Redesigning a nanobody against a GlcNAc-PI de-N-acetylase

The target is a GlcNAc-PI de-N-acetylase from the Patescibacteria group. The site is mainly a loop and the helix that follows it, where charged side chains surround a small nonpolar patch.

Target sequence: MERLKLDEGARVLVIVAHPDDETIWMGGTIARHKKVQWTLVALCRKSDPDRMPKFKRVAKHYGASGLICDLEDEGVMSIQESISAIQNILRKELPEKKWDVVFTHGANGEYGHPRHKGTHHAVKEMLKTGELKARTAFFFAYRLDEKKKVAIPQENVPRAVELSAKEWRAKRGIMKELYGFEAQSFENRSCAPIETFSKYV

Starting nanobody: ELQLVESGGGLVQAGGSLTVSCAASGRITSNYDVGWSRQAPGKERELVAVILSDGFEYYADTVKGRFTISRDNAKNTLYLQMNSLKPEDTAMYYCAARSSSSGGSTYWGQGTQVTVSG

The two are predicted to dock like this:
Amino acid sequence: MERLKLDEGARVLVIVAHPDDETIWMGGTIARHKKVQWTLVALCRKSDPDRMPKFKRVAKHYGASGLICDLEDEGVMSIQESISAIQNILRKELPEKKWDVVFTHGANGEYGHPRHKGTHHAVKEMLKTGELKARTAFFFAYRLDEKKKVAIPQENVPRAVELSAKEWRAKRGIMKELYGFEAQSFENRSCAPIETFSKYV
Amino acid sequence: ELQLVESGGGLVQAGGSLTVSCAASGRITSNYDVGWSRQAPGKERELVAVILSDGFEYYADTVKGRFTISRDNAKNTLYLQMNSLKPEDTAMYYCAARSSSSGGSTYWGQGTQVTVSG
């Protein structure tokens, strides 16, 4: 397991399904790399009067560009249907098609969410065809602990970021103070002190 | 079930001002994020101004400095003061409220039309 390291000045894209995912799965990584040019994309909830403003203030907190879209999130679309919808949104909304690094959801959707899974497949296919270009791409590497009902880091991952106690506290603070998730929420409890990634090859 | 009714839309000259109002059927201060969205013909609906339950105010970049959201808690009424109006502000304006609790629903009004001429 190697440490994940991002070059100063790198143009880095993070594509997530929901406002909060960028922080749950990689908030410490984002906060630590202050000299990276972050672009955060949340595919869902542009029309949500709670989540949309919160995403914008979180992006500002990170010093990142924040883009939010309105992918259907009520379970009407299947995972397969969502793949083309996500690709159409990204074709329309992304400011650029070439990046130094791209991050997105893992194939298992961390805890199985259909929009996380759809996002993984949509982005992976765009990387494969070259429609989206990155020197390196990473996927969040988590799994659901069914007994504790929390998402936890996978073991034996190619890349990880170990958070200090201060960094971990700051990540959970973003979830509580800026997103409004209480300490006992699934979202806050899933904020791990180690952030883990698989690598697109 | 929260009900929202907008009023105050109309025809306004470019550079002019208008206030739209939203009357709520119940208390909207402690458990709701409240705001205004707009939708122009052929465009997606966009949030233009919000007051979160914790007091944070959000404005879309396209209206920042020109629009002011406020509420009157005694009247359960939300307002949007729109100044320096532009033709691009022409849209149906919808009042919205969403419970700040997990899994809450968004309530929408039926909208009030604002048309900016010139």
């Amino acid at each position: 397991m190697e440490r994940l390291k991002l070059d100063e000045g790198a143009r880095v894209l993070v594509i997530v399904a929901h406002p909060d995912d960028e922080t749950i799965w990689m908030g410490g990584t984002i906060a630590r790399h202050k000299k990276v040019q972050w672009t955060l994309v949340a595919l869902c909830r542009k029309s949500d009067p709670d989540r949309m403003p919160k995403f914008k203030r979180v992006a500002k907190h990170y010093g990142a560009s924040g883009l939010i879209c309105d992918l259907e999130d009520e379970g009407v679309m299947s995972i397969q249907e969502s793949i083309s919808a996500i690709q159409n949104i990204l074709r329309k909304e992304l400011p650029e098609k070439k990046w130094d690094v791209v991050f997105t959801h893992g194939a298992n959707g961390e805890y199985g969410h259909p929009r996380h899974k759809g996002t993984h497949h949509a982005v992976k296919e765009m990387l494969k065809t070259g429609e989206l270009k990155a020197r390196t791409a990473f996927f969040f590497a988590y799994r659901l602990d069914e007994k504790k009902k929390v998402a936890i880091p996978q073991e034996n991952v190619p890349r990880a970021v170990e958070l200090s106690a201060k960094e971990w506290r700051a990540k959970r603070g973003i979830m509580k103070e800026l997103y409004g998730f209480e300490a006992q929420s699934f979202e806050n409890r899933s904020c791990a002190p180690i952030e883990t990634f698989s690598k697109y090859v | 079930e929260l009900q929202l009714v907008e009023s105050g839309g109309g025809l306004v000259q470019a550079g002019g001002s208008l206030t739209v109002s939203c009357a709520a059927s119940g208390r909207i201060t402690s458990n709701y994020d409240v705001g205004w969205s707009r939708q122009a013909p052929g465009k997606e609906r966009e949030l233009v101004a919000v007051i979160l339950s914790d007091g944070f105010e959000y404005y879309a970049d396209t209206v920042k400095g020109r629009f002011t959201i406020s509420r009157d808690n005694a009247k359960n009424t939300l307002y949007l003061q729109m100044n320096s109006l532009k033709p691009e502000d022409t849209a149906m304006y919808y009042c919205a409220a969403r419970s700040s609790s997990s899994g809450g629903s968004t309530y929408w009004g039926q909208g009030t039309q604002v048309t900016v001429s010139g």

Numbering is sequential along each chain and follows no antibody scheme. All structures and effects here come from a structure prediction model, and real binding may differ.

On the target, the loop carries R45, S47, D48 and P49, and the helix carries D50, M52, P53, K54, K56 and R57. The starting binder covers the helix with CDR2, reaches the loop with CDR3, and rests framework residue L47 on target S47, P49 and M52. Each round is compared with the baseline, meaning the best design so far.

1. The binder changes are D to W at position 54 in CDR2 and T to R at position 106 in CDR3. The predicted effect is strongly negative. In the baseline, D54 forms a salt bridge with target R57 and T106 lies against target P49. Tryptophan cannot replace that charge pair, which may matter, but the variant cannot be placed reliably on the target.

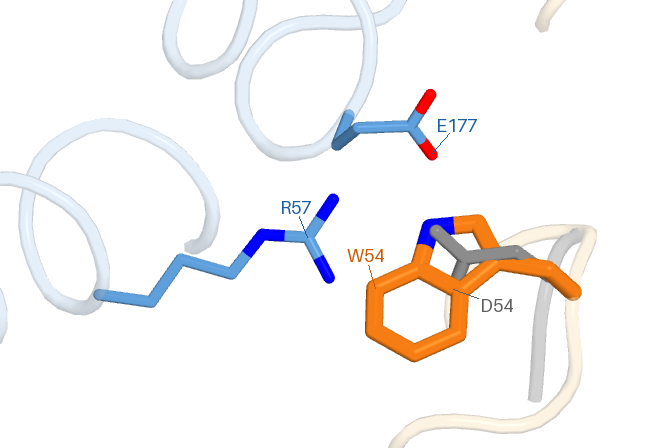
D to W at binder position 54, overlaid on the baseline pose near target R57 and E177, with the old side chain gray, the new one orange and target residues blue. These views use one predicted model apiece and draw its polar contacts as dashes; the text counts only contacts that most of the models share.

2. In CDR3, A to Y at position 97 and S to W at position 100 have a large negative predicted effect. Binder A97 has no stable contact, and S100 only grazes target D50. Two bulky rings might crowd the interface or reshape the loop, though there is no dependable pose in which to check.

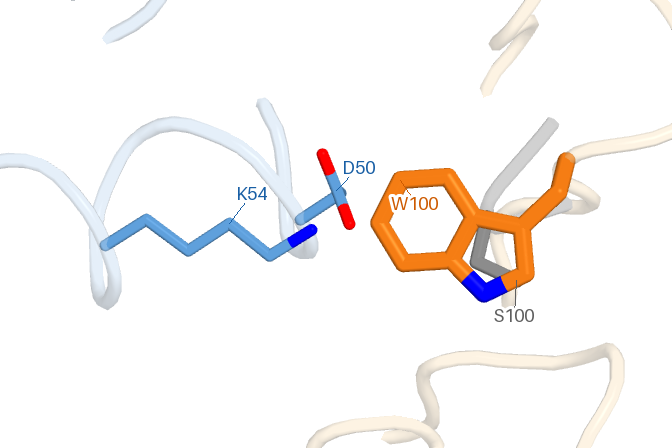
S to W at binder position 100, overlaid on the baseline pose near target D50 and K54.

3. With L to I at position 52 and R to Y at position 98, the predicted effect is sharply negative. Binder L52 sits against target P53 and K54, while R98 touches target D48 and P49 and pairs its charge with D48. The variant alters the shape of one side chain and removes the charge of the other. Its placement is uncertain, and neither change can be singled out.

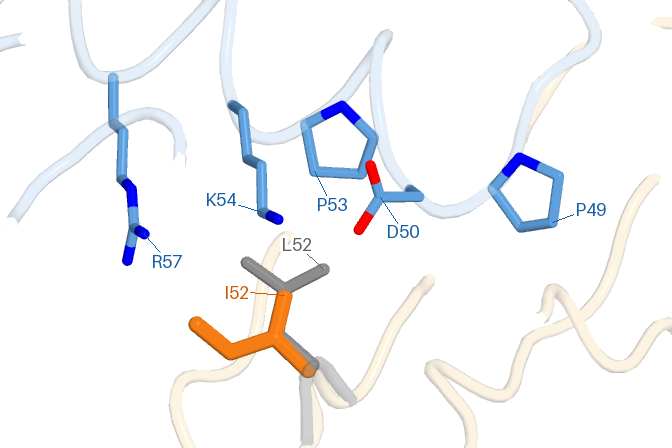
L to I at binder position 52, overlaid on the baseline pose among target P49, D50, P53, K54 and R57.

4. This round combines D to T at position 54 with S to T at position 100. The predicted effect is strongly negative, and no reliable complex emerges. As in round 1, the binder gives up the acid that pairs with target R57. That is a plausible cause, although the added methyl group near target D50 could also contribute.

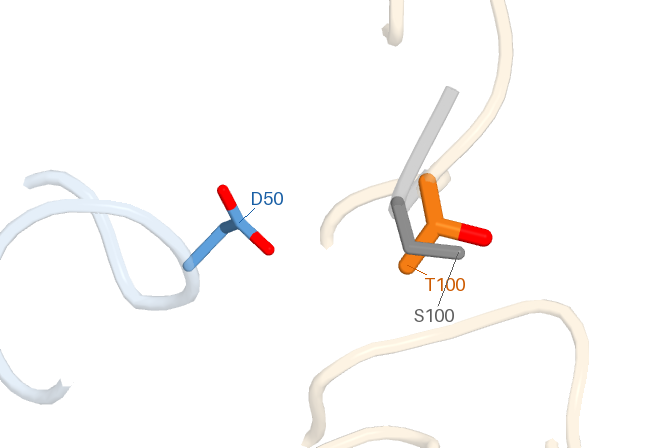
S to T at binder position 100, overlaid on the baseline pose beside target D50.

5. For V to Y at position 50 and Y to I at position 58, both in CDR2, the predicted effect is heavily negative. Binder V50 and Y58 both meet target P53, and Y58 also covers target M52. Trading the places of a small side chain and a large one probably spoils that fit, though the new contacts cannot be modelled with confidence. The starting design is still the baseline.

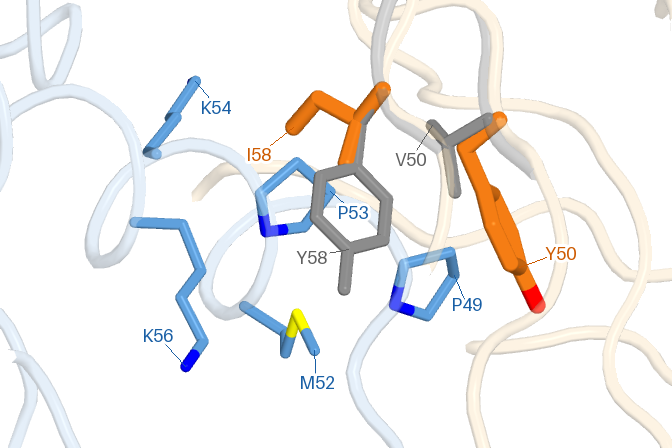
V to Y at binder position 50 and Y to I at 58, overlaid on the baseline pose around target M52 and P53.

6. The changes are F to Y at position 56 and R to H at position 98, and the predicted effect is positive. The ring at 56 stays against target R57. Binder H98 touches target D50 in place of D48 and P49, and binder L47 loses target S47. The salt bridge at 98 is gone, but so is a like charge near target R45, which may offset the loss. Both changes enter the baseline.

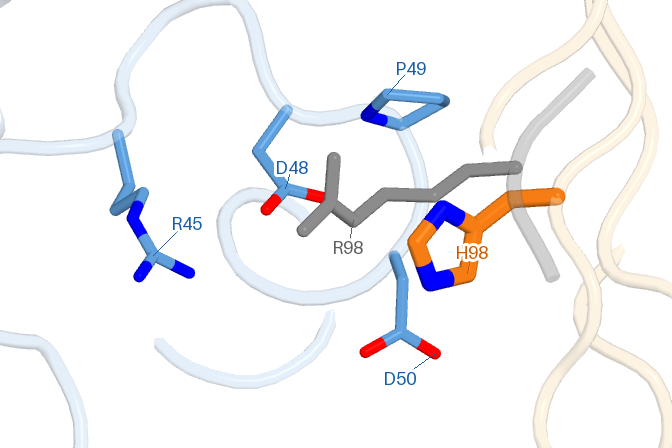
R to H at binder position 98, with target R45, D48, P49 and D50.

7. S to G at position 101 and S to P at position 105 give a positive predicted effect. Neither CDR3 serine has a steady contact, but the backbone of G101 now hydrogen-bonds to target D50. Glycine may permit a turn that presents the backbone to this acid, while P105, which has no lasting contact, could stiffen the loop. Both are carried forward.

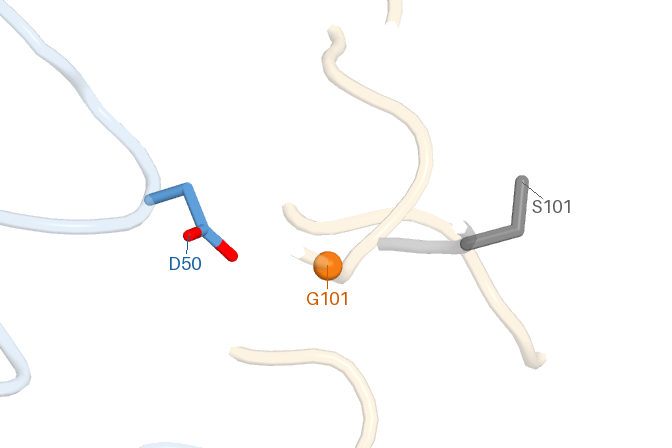
S to G at binder position 101 beside target D50, with the old binder overlaid on the new pose.

8. Pairing H to Y at position 98 with G to R at position 103 has an essentially neutral predicted effect. Residue 98 moves from target D50 to P49, and R103 forms a salt bridge with target E74. Binder Y58 gains target K56, while binder T106 loses P49. The gains and losses appear to cancel, and the baseline stays.

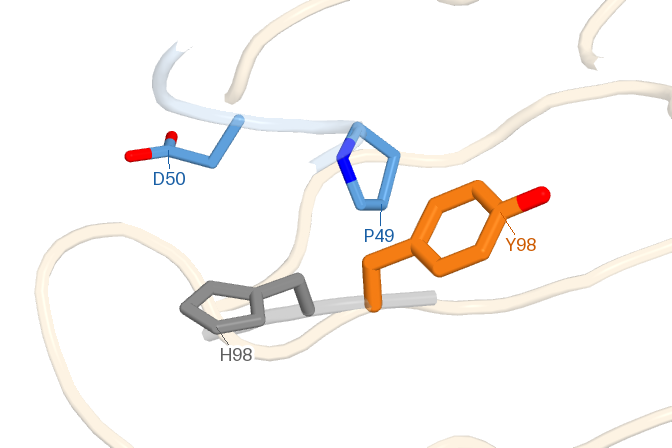
H to Y at binder position 98, with target P49 and D50.

9. In CDR2, E to P at position 57 comes with Y to F at position 58. The predicted effect is negative. Binder residue 57 has no stable contact in either form, and F58 covers target M52 and P53 as tyrosine does, so the contacts do not explain the result.

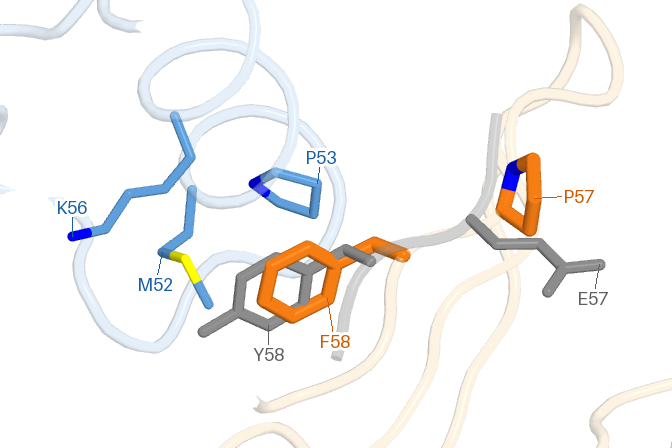
E to P at binder position 57 and Y to F at 58, with target M52, P53 and K56.

10. A to Y at position 96 and G to H at position 101 produce a negative predicted effect. Binder Y96 meets target P49 more fully than alanine, but H101 loses the backbone bond to target D50 and only brushes target G180 and E182. Binder D33 leaves D50 for a salt bridge with target K54. In the binder framework, R45 gains a backbone hydrogen bond to target S47, and E44 approaches the like-charged target D70. This suggests a shifted binder whose new contacts do not make up for those lost at D50.

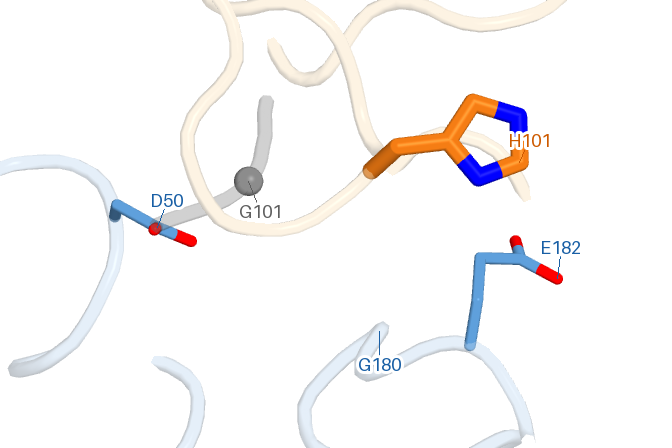
G to H at binder position 101, with target D50, G180 and E182.

11. The round tests Y to F at position 58 and T to S at position 106, and the predicted effect is about neutral. Binder F58 keeps target M52 and P53 and adds K56. Binder residues 106 and 47 lose target P49, while H98 moves onto it from target D50. The hydroxyl at 58 looks dispensable, which hints that proline causes the loss in round 9. Neither change is kept.

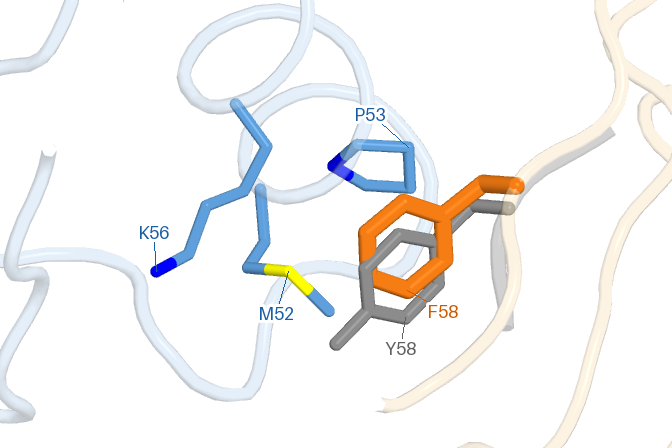
Y to F at binder position 58, with target M52, P53 and K56.

12. With D to T at position 33 in CDR1 and H to Y at position 98, the predicted effect is close to neutral. Threonine replaces an acid next to target D50 with a hydrogen bond to it. However, Y98 shifts to target P49, and binder L47, G101 and T106 lose their contacts with target M52, D50 and P49 respectively. Those losses may cancel the benefit, and the baseline stands.

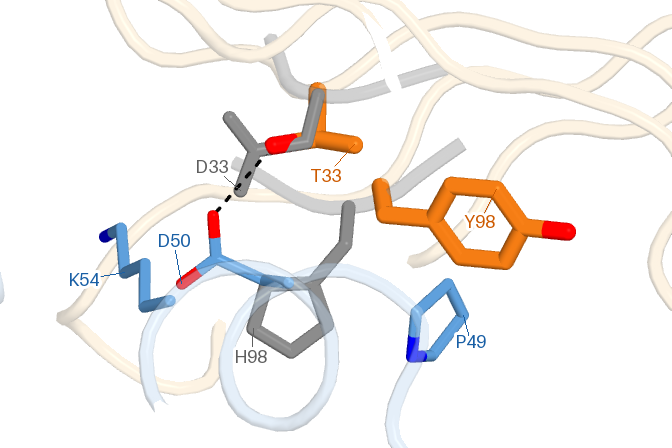
D to T at binder position 33 and H to Y at 98, with target P49, D50 and K54.

13. Here D to T at position 33 is paired with H to K at position 98. The predicted effect is positive. Binder T33 again hydrogen-bonds to target D50, this time with the G101 bond intact. K98 leaves D50 for a salt bridge with target D48, despite the nearby positive charge of target R45, and binder A96 settles against target P49. Comparison with round 12 shows that lysine is favored over tyrosine alongside T33. Both changes join the baseline.

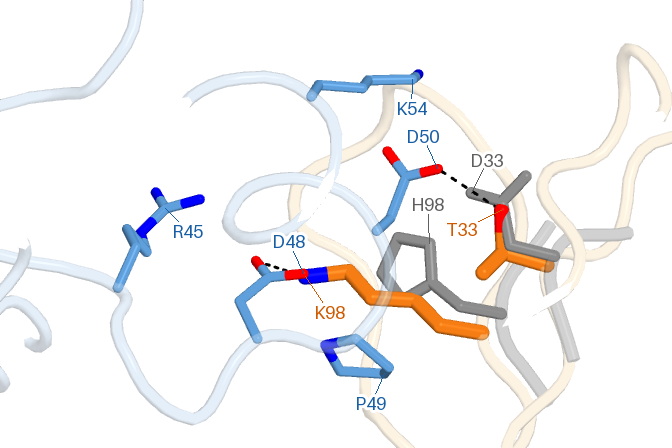
D to T at binder position 33 and H to K at 98, with target R45, D48, P49, D50 and K54.

14. L to Q at position 52 and Y to D at position 56 have a large negative predicted effect. Binder L52 spans target D50, P53 and K54 in this baseline, whereas glutamine keeps only K54. Binder D56 trades ring contact with target R57 for a salt bridge. The added charge pair apparently cannot replace the lost nonpolar contact.

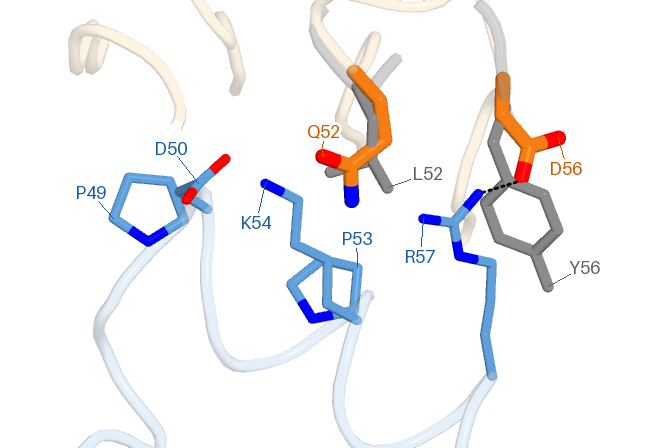
L to Q at binder position 52 and Y to D at 56, with target P49, D50, P53, K54 and R57.

15. For A to T at position 96 and S to P at position 100, the predicted effect is negative. Binder T96 only skims target P49, and proline cannot make the hydrogen bonds that S100 now forms with target D50 and K54. Binder G101 also loses its bond to D50. K98 draws away from target R45 and fits less closely against D48, though its salt bridge survives. Disruption around D50 is a likely cause.

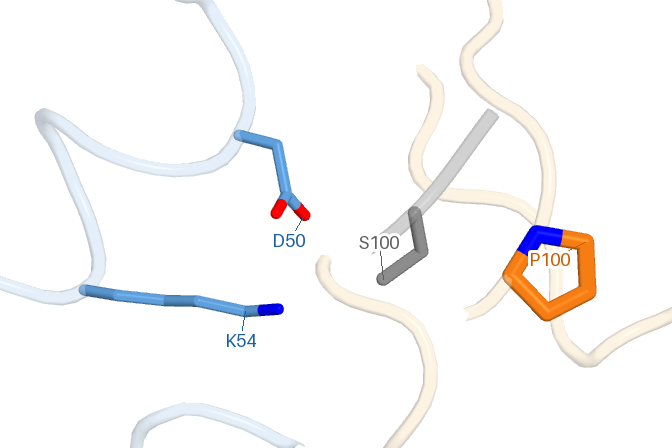
S to P at binder position 100, with target D50 and K54.

16. The changes are L to I at position 52 and T to V at position 106. The predicted effect is strongly negative. Binder V106 still touches target P49, and I52 keeps target P53 and K54 but loses D50. Binder S100 and G101 lose their bonds to D50 too, K98 loosens against target D48, and S102 picks up target F181. Isoleucine branches closer to the backbone than leucine and may fit poorly here, consistent with round 3, though it is never tested alone.

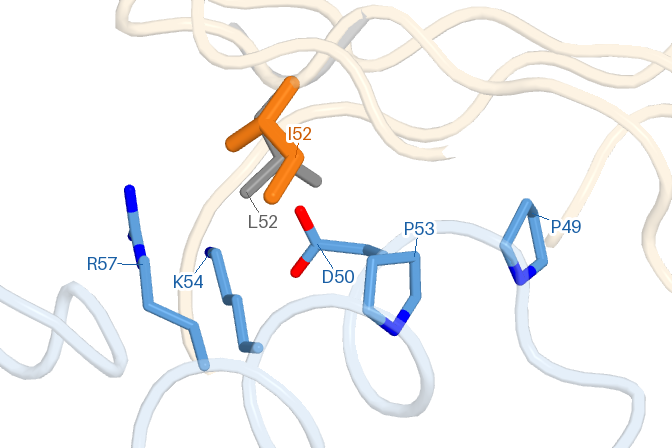
L to I at binder position 52, with target P49, D50, P53, K54 and R57.

17. G to N at position 101 and T to Y at position 106 give a negative predicted effect. Binder Y106 keeps target P49 and reaches target D48 with a hydrogen bond, while K98 loses its salt bridge there, perhaps displaced by the ring. N101 lacks the backbone bond to target D50. New contacts from binder S102 to target F181 and binder W108 to target P49 do not appear to compensate.

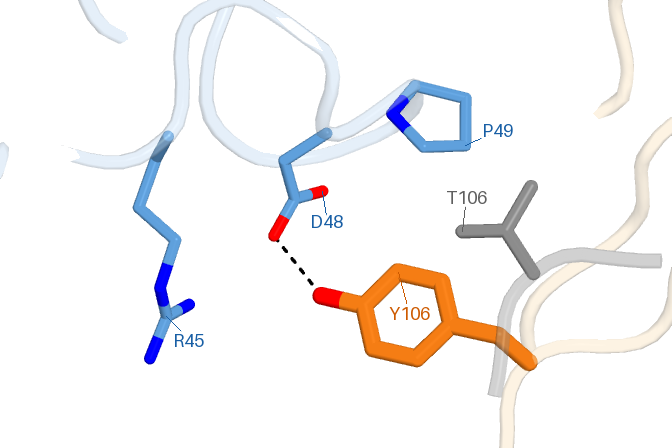
T to Y at binder position 106, with target R45, D48 and P49.

The best design overall comes from round 13. It carries D to T at position 33, F to Y at 56, R to K at 98, S to G at 101 and S to P at 105. The combined predicted effect is strongly positive relative to the start, and the interface is modelled with confidence.

Final nanobody: ELQLVESGGGLVQAGGSLTVSCAASGRITSNYTVGWSRQAPGKERELVAVILSDGYEYYADTVKGRFTISRDNAKNTLYLQMNSLKPEDTAMYYCAAKSSGSGGPTYWGQGTQVTVSG

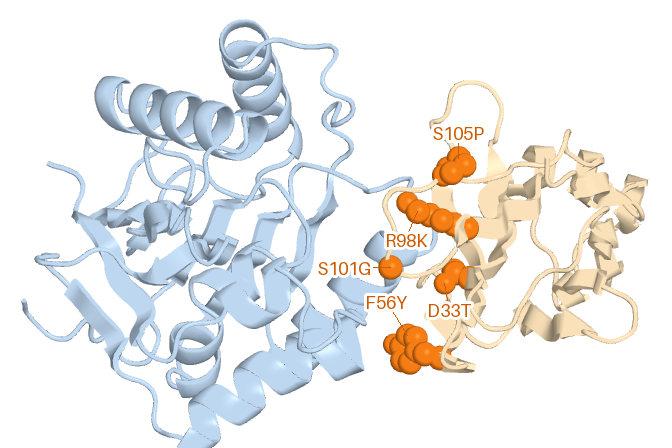
The final complex, with the target pale blue, the binder pale orange and side chains that differ from the start as orange spheres.

The predictions favor a binder that surrounds target D50 with small, uncharged hydrogen-bonding groups: threonine at 33, serine at 100 and the backbone of glycine at 101. Target P49, M52 and P53 suit close nonpolar contact from binder L47, V50, L52, A96, T106 and a ring at 58. Charge pairs flank this core, with binder K98 meeting target D48, and binder D54 meeting target R57 beside an aromatic side chain at 56.

They disfavor designs that remove the acid at binder position 54, replace leucine 52, or put larger side chains at 96, 100 or 101. Because the changes come in pairs, these preferences are largely inferences. Extra salt bridges do not reliably improve predicted binding, so keep the hydrogen bonds to target D50 and the fit over target P53 before reaching for new contacts.